The target is an MPN domain-containing protein from Mycoplasmatota.

Target sequence: MGCVLWLIEMIKTSNKNTYNLVEVRLTRKKRLFPFDIPILTPGAAGKFFQTMISHKDREVLCAIGMDMKGYITYYEVIHIGTLSQSIIHPREVFKASILSNSNAIIIAHNHPSGDVSPSNNDRHATKRIMEAGELIGIDLIDHLIIAEDRYYSIKENKTYYNERKENE

Starting minibinder sequence: SLEERIRELEVEIKALMIQILEVIEELEEAGEKDEELEEELEDLRERLKKARKELQEAEEKAARESQ

Here is the predicted structure of the unmutated complex.
């Protein structure tokens, strides 16, 4: 996935008779939804991810990157399928954040059961990803577990429930 | 040029971050402590810190010169 993007840009550069300097670029599609609102609270992040994955009937791991002001730099689906049976590598998690010059990331996945309690594997993956982020200088702000009416923040060890519509 | 140097540093920093993540993966696959990989990781981290410091200095200089 990331390797394909790198290869495409390298081939273009070499076709211009430039062998001493390789320029690498990320090409991405940004038409899915607006990114004009900064993510400044766990609640804003929770609502964003609920819109994207709360209805999925499989586990979906996804991420957003953010700049220093909290504006989203990218959204990516990292993995589809049961996370307990898969090893999620920090390289796969951080690839887009590196290429997009993100300052930080938030990751999330859903539990189709609706139970947002983190598994031991969820906590272990969170620790691995957080530690890798510290080494490269892109912080993992949180790992959220998403259901339609609630989300769990692993960083805060707390469940948050959605507001009712009549309370708008 | 100063702008060209900034772009070179940005590419170098991204490459270093990717290399660090690759070494982390190799350490995890080894399943045990590997002194050579740990030394490589520390070298990459030092190079990343140096490159970031140099980038910050270049950006500050460019900002002053654009006055």
């Amino acid at each position: 996935m990331g390797c394909v993007l790198w290869l495409i840009e390298m081939i273009k550069t070499s076709n211009k008779n430039t062998y001493n300097l390789v320029e690498v670029r990320l090409t991405r599609k940004k038409r899915l939804f607006p990114f004009d609102i900064p993510i400044l609270t766990p609640g804003a992040a929770g609502k964003f991810f609920q819109t994207m994955i709360s209805h999925k009937d499989r586990e979906v791991l996804c991420a957003i990157g953010m700049d220093m002001k909290g504006y989203i730099t990218y959204y990516e689906v990292i993995h589809i399928g049961t996370l307990s049976q898969s090893i999620i590598h920090p390289r796969e998690v951080f690839k887009a954040s590196i290429l997009s010059n993100s300052n930080a990331i938030i990751i999330a996945h859903n539990h189709p059961s609706g139970d947002v309690s983190p598994s031991n594997n969820d906590r272990h993956a969170t620790k691995r990803i957080m530690e890798a982020g510290e080494l490269i200088g892109i912080d993992l702000i949180d790992h959220l577990i998403i259901a339609e009416d609630r989300y769990y923040s692993i960083k805060e060890n707390k469940t948050y429930y959605n507001e009712r519509k009549e309370n708008e | 040029s100063l702008e060209e140097r900034i772009r070179e540093l940005e590419v170098e920093i991204k490459a270093l971050m990717i290399q660090i993540l690759e070494v982390i993966e190799e350490l995890e696959e080894a399943g045990e402590k590997d002194e050579e990989l740990e030394e490589e990781l520390e070298d990459l981290r030092e190079r990343l810190k140096k490159a970031r410091k140099e980038l910050q200095e270049a950006e500050e200089k460019a900002a002053r010169e654009s006055q």

None of these binders has been made or tested, so every structure and binding effect described is a computed prediction.

## Variant 1: K14R/E25R/L48Q

The starting design is the first reference, the design to beat. Its Lys14 packs on target Ile98 and hydrogen-bonds to Asn101, Glu25 forms a salt bridge with target Arg91, and Leu48 rests on target Ile136.

Swap in K14R/E25R/L48Q and the binder is predicted to end up far weaker, with no reliable bound position. Arg25 may repel target Arg91, and Gln48 makes a hydrophobic contact polar, but their effects cannot be separated.

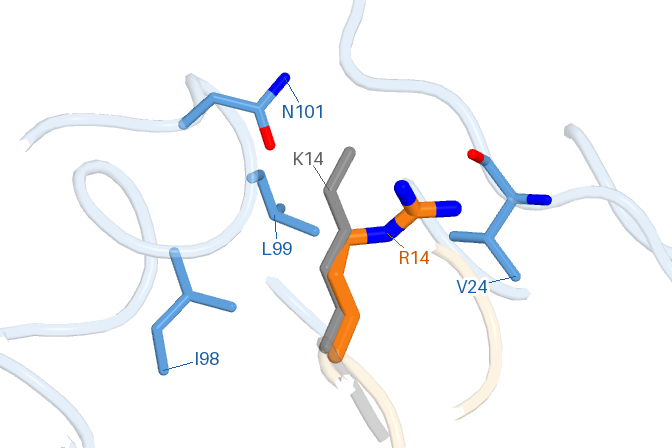
K14R overlaid on the reference pose near target Ile98, Leu99 and Asn101, with the old side chain gray, the new one orange and target residues blue. Only one of the repeated predictions is pictured each time, with dashes for its possible hydrogen bonds; the text goes by what most predictions agree on, which may be fewer bonds.

## Variant 2: E25Q/E28Q

Both mutations neutralize a salt bridge on the binder's first helix: Glu25 pairs with target Arg91, and Glu28 with target Arg128.

E25Q/E28Q appears to improve predicted binding and becomes the reference. Gln25 hydrogen-bonds to target Arg91 and packs on His89, while Gln28 only grazes target Pro90 and Arg128. Exposed salt bridges often contribute little because water solvates the separated charges well, which may explain why these can be spared.

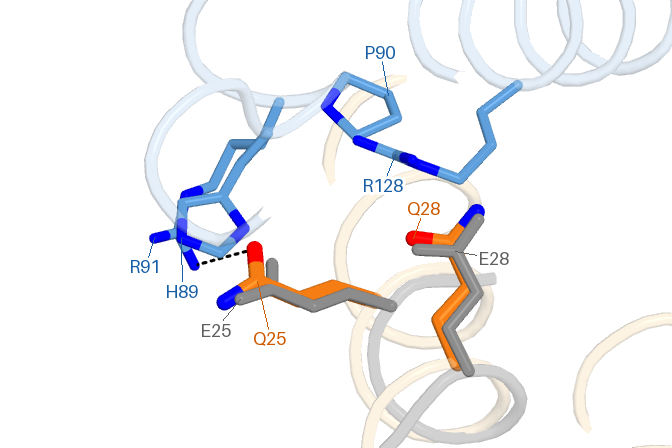
E25Q/E28Q beside target His89, Pro90, Arg91 and Arg128.

## Variant 3: E12D/E29H/L41A/L48M

Binder Glu12 has no steady partner, and Glu29 brushes target His89. On the second helix, Leu41 brushes target Leu135 and Leu48 packs on Ile136.

For this variant, the modelled interface binds worse, so the reference stays. Met48 still packs on target Ile136, but Asp12, His29 and Ala41 make no lasting contact. Lost peripheral contacts or aspartate's weaker helix preference could contribute.

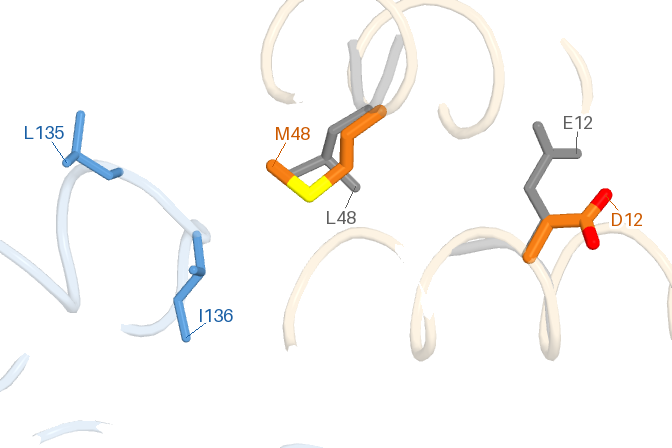
E12D/L48M with target Leu135 and Ile136, the old binder overlaid on the new pose.

## Variant 4: Q28W/E38D/E40K

Binder Gln28 only skims target Pro90 and Arg128. Glu38 and Glu40, on the second helix, have no steady target contact.

Swap in Q28W/E38D/E40K and the binder ends up stronger in the prediction, so all three mutations carry forward. Trp28 packs on target Pro90, Arg128 and Ala132, and binder Gln25 now reaches Pro90 too. Asp38 and Lys40 still lack partners. The broad indole ring, which suits both nonpolar surfaces and arginine, is the likeliest contributor, though it is not tested alone.

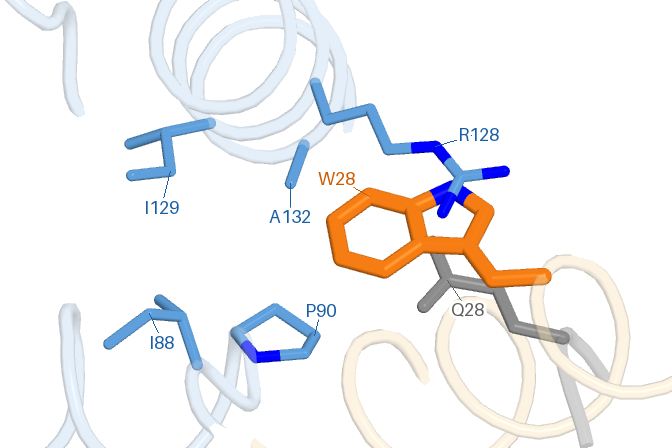
Q28W among target Ile88, Pro90, Arg128, Ile129 and Ala132.

## Variant 5: V11G/W28E/E46S

Binder Trp28 covers target Pro90, Arg128 and Ala132, while Val11 and Glu46 have no steady partners.

V11G/W28E/E46S appears to impair predicted binding severely and is dropped. Glu28 restores the salt bridge to target Arg128, but the ring's packing is gone, as is binder Gln25's packing on target His89 and Pro90. Glycine, being very flexible, may also destabilize the first helix.

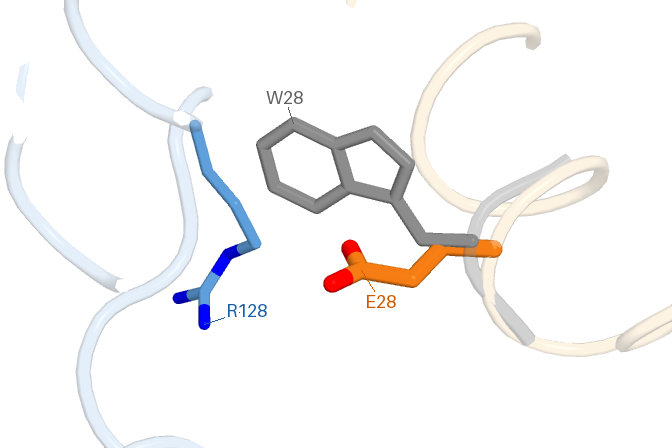
W28E with target Arg128, the old binder overlaid on the new pose.

## Variant 6: L21V/E29Q/L41T

Binder Leu21 sits centrally, against target Pro90, Arg91, Phe94 and Ile136. Glu29 lightly touches target His89, and Leu41 target Leu135.

For this variant, the interface is expected to bind worse, and the reference holds. All three positions keep their partners, so the contacts offer no clear explanation. Valine may fill leucine's space less completely, and both valine and threonine branch near the backbone, which helices disfavor.

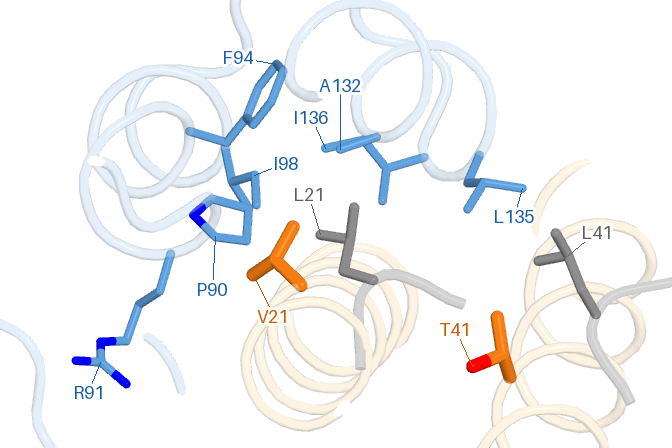
L21V/L41T with target Pro90, Arg91, Phe94, Leu135 and Ile136.

## Variant 7: I20S/L41F

Binder Ile20 packs on target Ile136, and Leu41 lies at the edge of target Leu135.

Swap in I20S/L41F and the modelled binder ends up much weaker, so neither mutation stays. Phe41 does pack on target Leu135, but Ser20 hardly reaches Ile136, and binder Met17 loses that residue too. A small polar side chain probably leaves Ile136 poorly covered, a loss the added ring does not repay.

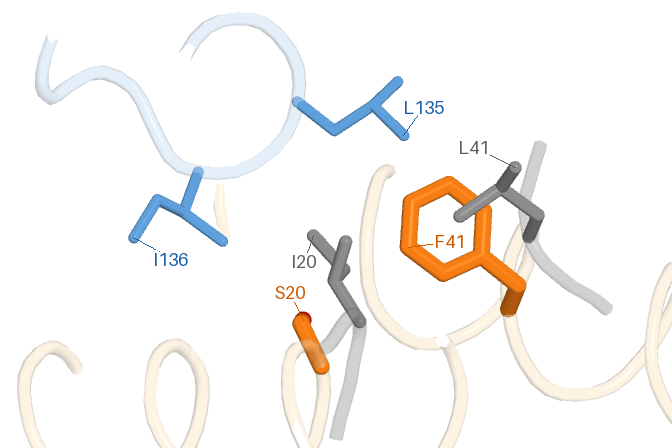
I20S/L41F facing target Leu135 and Ile136.

## Variant 8: I18M/E22A/L48E

In the current reference, Ile18 grazes target Arg91 and Ile98, Glu22 packs and forms a salt bridge with Arg91, and Leu48 lightly touches target Leu135 and Ile136.

I18M/E22A/L48E appears to impair computed binding greatly and is set aside. Met18 gains packing on target Arg91, Lys95 and Ile98. However, Ala22 cannot form the salt bridge, Glu48 brings a charge beside hydrophobic residues, and binder Arg52 loses its hydrogen bond to the backbone of target Ile136. These costs plausibly mask any benefit from Met18.

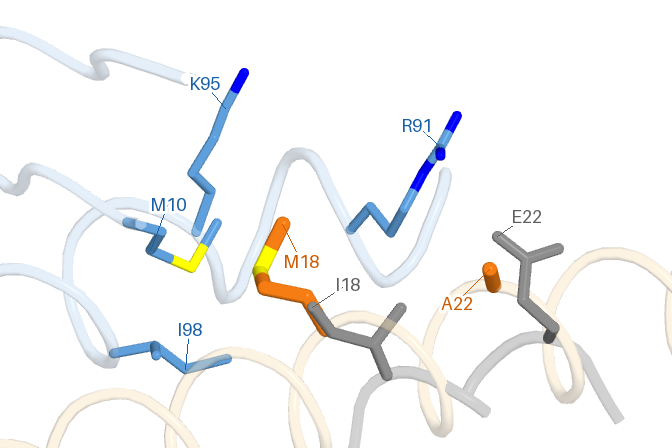
I18M/E22A near target Arg91, Lys95 and Ile98.

## Variant 9: E22Y/I24M

Binder Glu22 pairs with target Arg91, and Ile24 packs on target Ala132 and Leu135.

For this variant, the predicted interface binds worse, leaving the reference unchanged. Tyr22 packs on target Arg91 without a salt bridge, and Met24 extends to target Glu131. Other contacts appear, including a salt bridge from binder Glu32 to target Arg128, but binder Trp28 loses target Ala132. Losing the acid at 22 or disturbing the tryptophan may outweigh the additions.

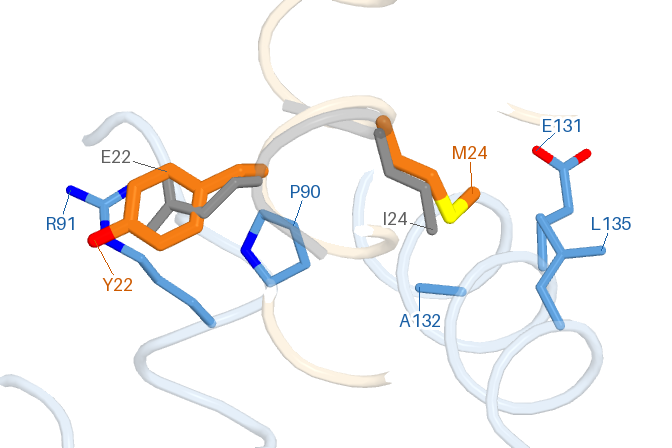
E22Y/I24M with target Arg91, Glu131, Ala132 and Leu135.

## Variant 10: W28E/R45Q

Binder Trp28 lies across target Pro90, Arg128 and Ala132, and Arg45 packs on target Leu135.

Swap in W28E/R45Q and the binder is expected to end up weaker, so the reference stands. Gln45 keeps its partner, while Glu28 again trades broad packing for a salt bridge to target Arg128, making it the likelier cause. The drop is smaller than in variant 5, hinting that V11G or E46S adds a cost there.

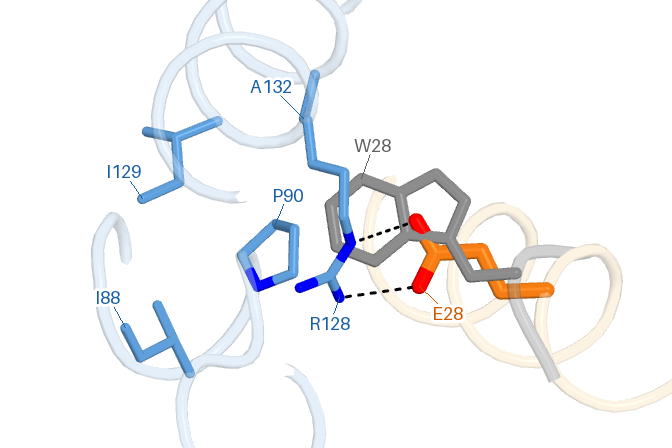
W28E near target Pro90, Arg128 and Ala132.

## Variant 11: V11P/L21E/L48Q

Binder Val11 has no steady partner, Leu21 nestles among target Pro90, Arg91, Phe94 and Ile136, and Leu48 skims target Leu135 and Ile136.

V11P/L21E/L48Q appears to impair predicted binding drastically and is discarded. The complex cannot be modelled with confidence. Proline disrupts helical hydrogen bonding, and burying glutamate in a largely nonpolar site is costly, so either could be enough.

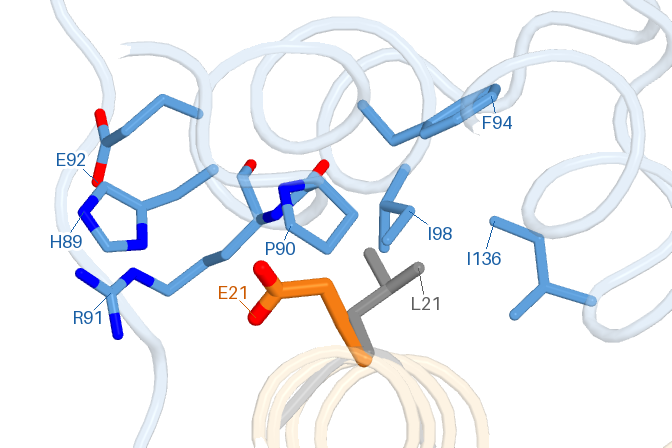
L21E overlaid on the reference pose near target Pro90, Arg91, Phe94 and Ile136.

## Variant 12: V11I/M17V/W28I

Binder Met17 spans target Ile98 and Ile136, Trp28 covers target Pro90, Arg128 and Ala132, and Val11 makes no lasting contact.

For this variant, the interface is predicted to bind far worse, and the reference remains. No dependable pose emerges. All three replacements are hydrophobic, but valine lacks methionine's reach and isoleucine lacks tryptophan's flat face, suggesting that size and shape matter too.

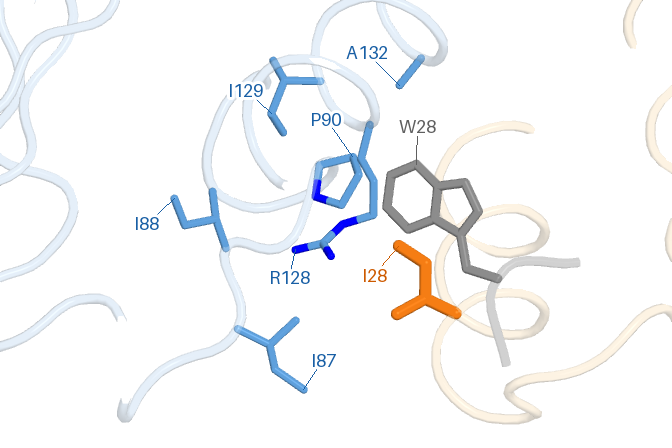
W28I near target Pro90, Arg128 and Ala132.

## Variant 13: E22D/I24E/Q25E/R52E

Binder Glu22 pairs with target Arg91, and Ile24 packs on target Ala132 and Leu135. Gln25 now hydrogen-bonds to target His89 and packs on it and Pro90, while Arg52 hydrogen-bonds to the backbone of target Ile136.

Swap in these four mutations and the computed binder ends up far weaker, so none is kept. Its placement is uncertain. Glu24 would put a charge against a nonpolar surface, and Glu52 cannot donate arginine's hydrogen bond. The milder E22D cannot be judged in this company.

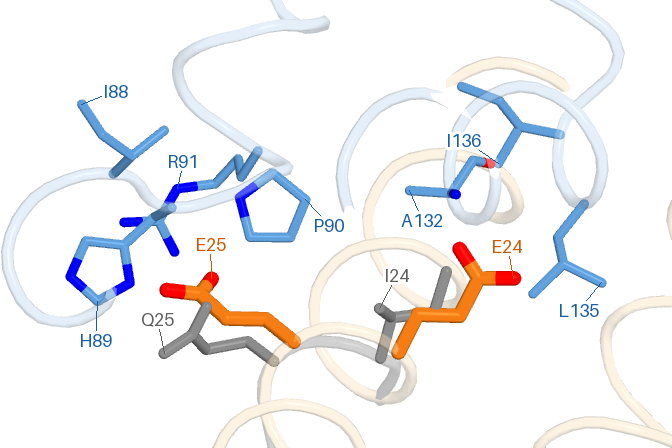
I24E/Q25E overlaid on the reference pose near target His89, Pro90, Ala132 and Leu135.

## Variant 14: V11Y/I20V/L21Y

Binder Ile20 and Leu21 both pack on target Ile136, with Leu21 also meeting Pro90, Arg91 and Phe94. Val11 has no steady partner.

V11Y/I20V/L21Y appears to impair modelled binding sharply and is not retained. No convincing bound arrangement is found. Tyrosine may be too bulky and polar for the space at 21, while valine may cover target Ile136 less well.

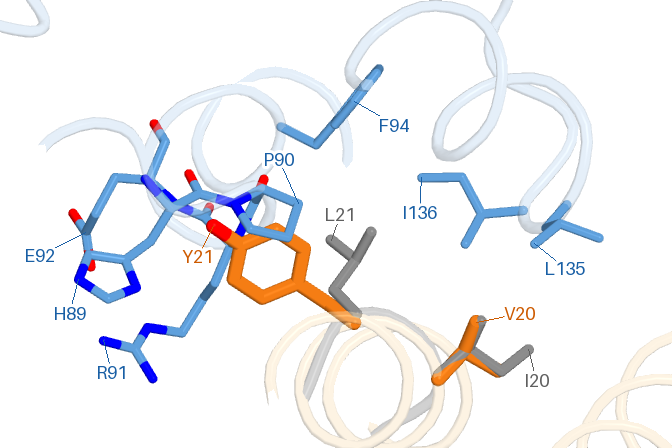
I20V/L21Y overlaid on the reference pose near target Pro90, Arg91, Phe94 and Ile136.

## Variant 15: Q25D/W28E/R45Q

Binder Gln25 contacts target His89 and Pro90, Trp28 packs on target Pro90, Arg128 and Ala132, and Arg45 leans on target Leu135.

For this variant, the interface binds worse in the prediction, and the reference stays. The binder shifts, with Asp25 pairing with target Arg91 and Glu28 with Arg128. Binder Glu22 loses its own bridge to Arg91, and Gln45 hardly reaches target Leu135. Asp25 seems merely to take over Glu22's partner, leaving the lost ring uncompensated.

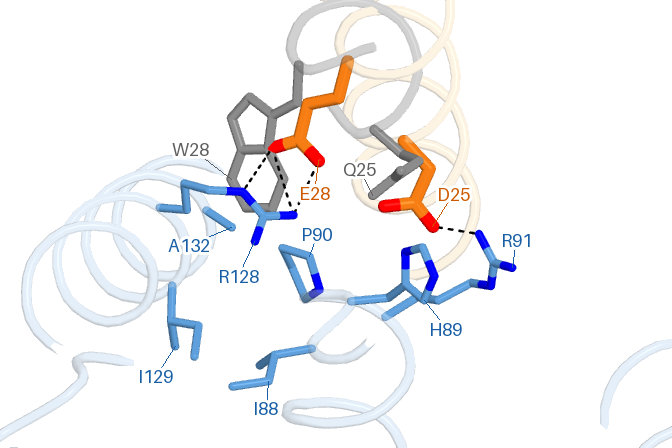
Q25D/W28E with target His89, Pro90, Arg91 and Arg128.

## Variant 16: L21W/Q25W

Binder Leu21 fills the site formed by target Pro90, Arg91, Phe94 and Ile136. One turn along the helix, Gln25 meets target His89 and Pro90.

Swap in L21W/Q25W and the binder is predicted to end up much weaker, so the pair is dropped. It cannot be placed reliably. Two large rings probably crowd this stretch, which would fit variant 14 if position 21 has little spare room.

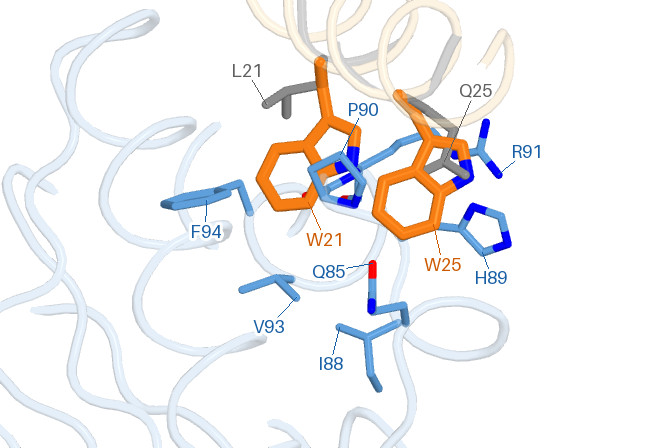
L21W/Q25W overlaid on the reference pose near target His89, Pro90, Arg91 and Phe94.

## Variant 17: W28S/R45T/L48M

Binder Trp28 packs on target Pro90, Arg128 and Ala132, Arg45 rests on target Leu135, and Leu48 brushes Leu135 and Ile136.

W28S/R45T/L48M appears to impair predicted binding, and the reference holds. Ser28 hydrogen-bonds to target Arg128, Thr45 has no steady partner, and Met48 packs on target Ile136. As with glutamate at 28, a polar link to Arg128 seems a poor exchange for the ring, though the lost contact at 45 may also count.

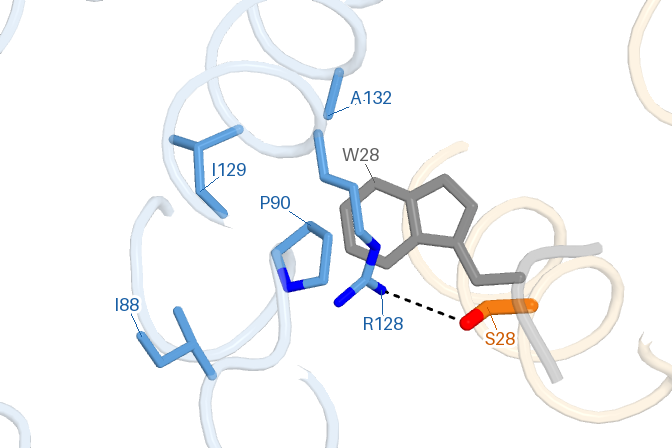
W28S near target Pro90, Arg128 and Ala132.

## Variant 18: K14R/M17Q/E22K

Binder Lys14 now packs on target Ile98 and Leu99 and hydrogen-bonds to the latter's backbone. Met17 touches target Ile98 and Ile136, and Glu22 pairs with target Arg91.

For this variant, the interface is expected to bind far worse, so it is set aside. No trustworthy pose results. Gln17 would put a polar group between two isoleucines, and Lys22 would face a like charge. K14R also occurs in variant 1, but other disruptive mutations obscure its effect both times.

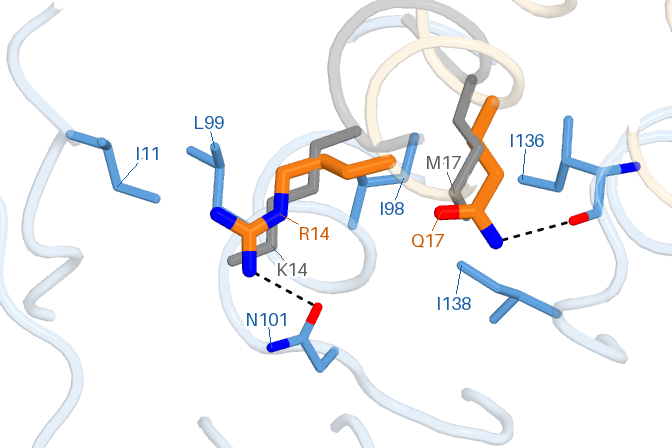
K14R/M17Q overlaid on the reference pose near target Ile98, Leu99 and Ile136.

## Variant 19: I18F/E22D/Q25H/A30I

Binder Ile18 only grazes target Arg91 and Ile98, and Glu22 pairs with Arg91. Gln25 contacts target His89 and Pro90, while Ala30 has no steady partner.

Swap in these mutations and the modelled binder ends up stronger, becoming the reference. Phe18 packs on target Arg91, Lys95, Ile98 and Leu99. Asp22 preserves the salt bridge, His25 packs on target His89 and Pro90, and Ile30 makes no lasting contact. Binder Ile20 gains target Leu135, while Ile24 loses Ala132. Phe18 probably helps by filling underused space, although no variant isolates it.

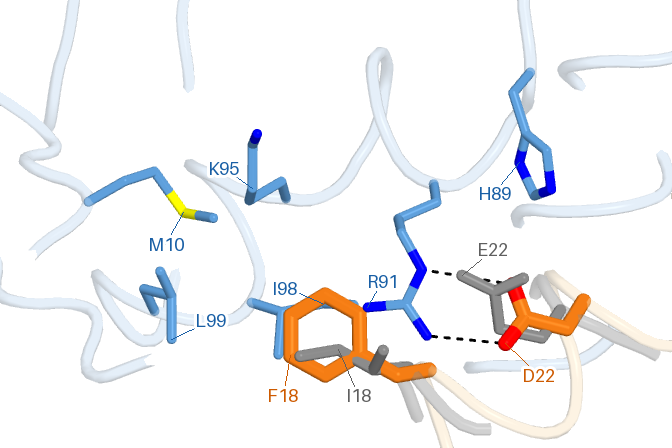
I18F/E22D with target Arg91, Lys95, Ile98 and Leu99.

## The resulting design

Variant 19 is the best design overall, with a confidently modelled interface and predicted binding far better than at the start. Relative to the starting sequence, it carries I18F/E22D/E25H/E28W/A30I/E38D/E40K.

Final sequence: SLEERIRELEVEIKALMFQILDVIHELWEIGEKDEELDEKLEDLRERLKKARKELQEAEEKAARESQ

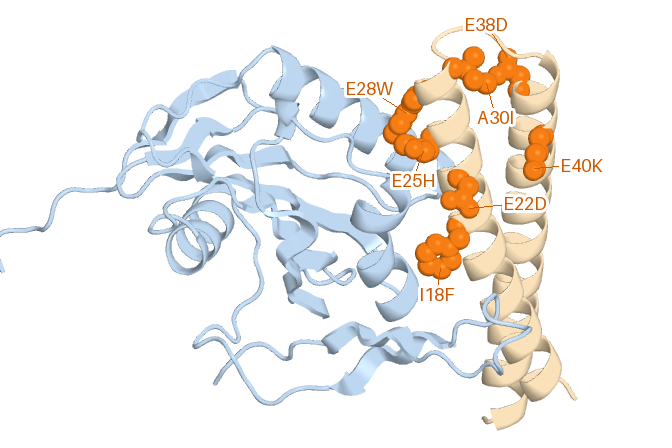
The whole final complex, with the target pale blue, the binder pale orange and side chains that differ from the start as orange spheres.

## What this target wants

The predictions favor a hydrophobic stripe along the binder's first helix, with Met17, Ile20, Leu21 and Ile24 covering target Pro90, Phe94, Ile98, Leu135 and Ile136. Leucine looks well sized for position 21, since variants with smaller, larger or charged residues there all fare worse. Aromatic rings are favored toward either end: Phe18 against target Lys95, Ile98 and Leu99, and Trp28 against target Pro90, Arg128 and Ala132.

Around that stripe, the better models keep an acid at binder position 22 for target Arg91, glutamine or histidine at 25 beside target His89, and Lys14 against target Ile98. On the second helix, Leu41, Arg45 and Leu48 pack on target Leu135 and Ile136, and Arg52 donates a hydrogen bond to the backbone of Ile136.

The predictions argue against shrinking the stripe's residues or making them polar, crowding position 21, placing positive charge near target Arg91, trading Trp28 for a polar link to target Arg128, and putting glycine or proline in the first helix. Because every variant combines mutations, these preferences are inferred from patterns across variants.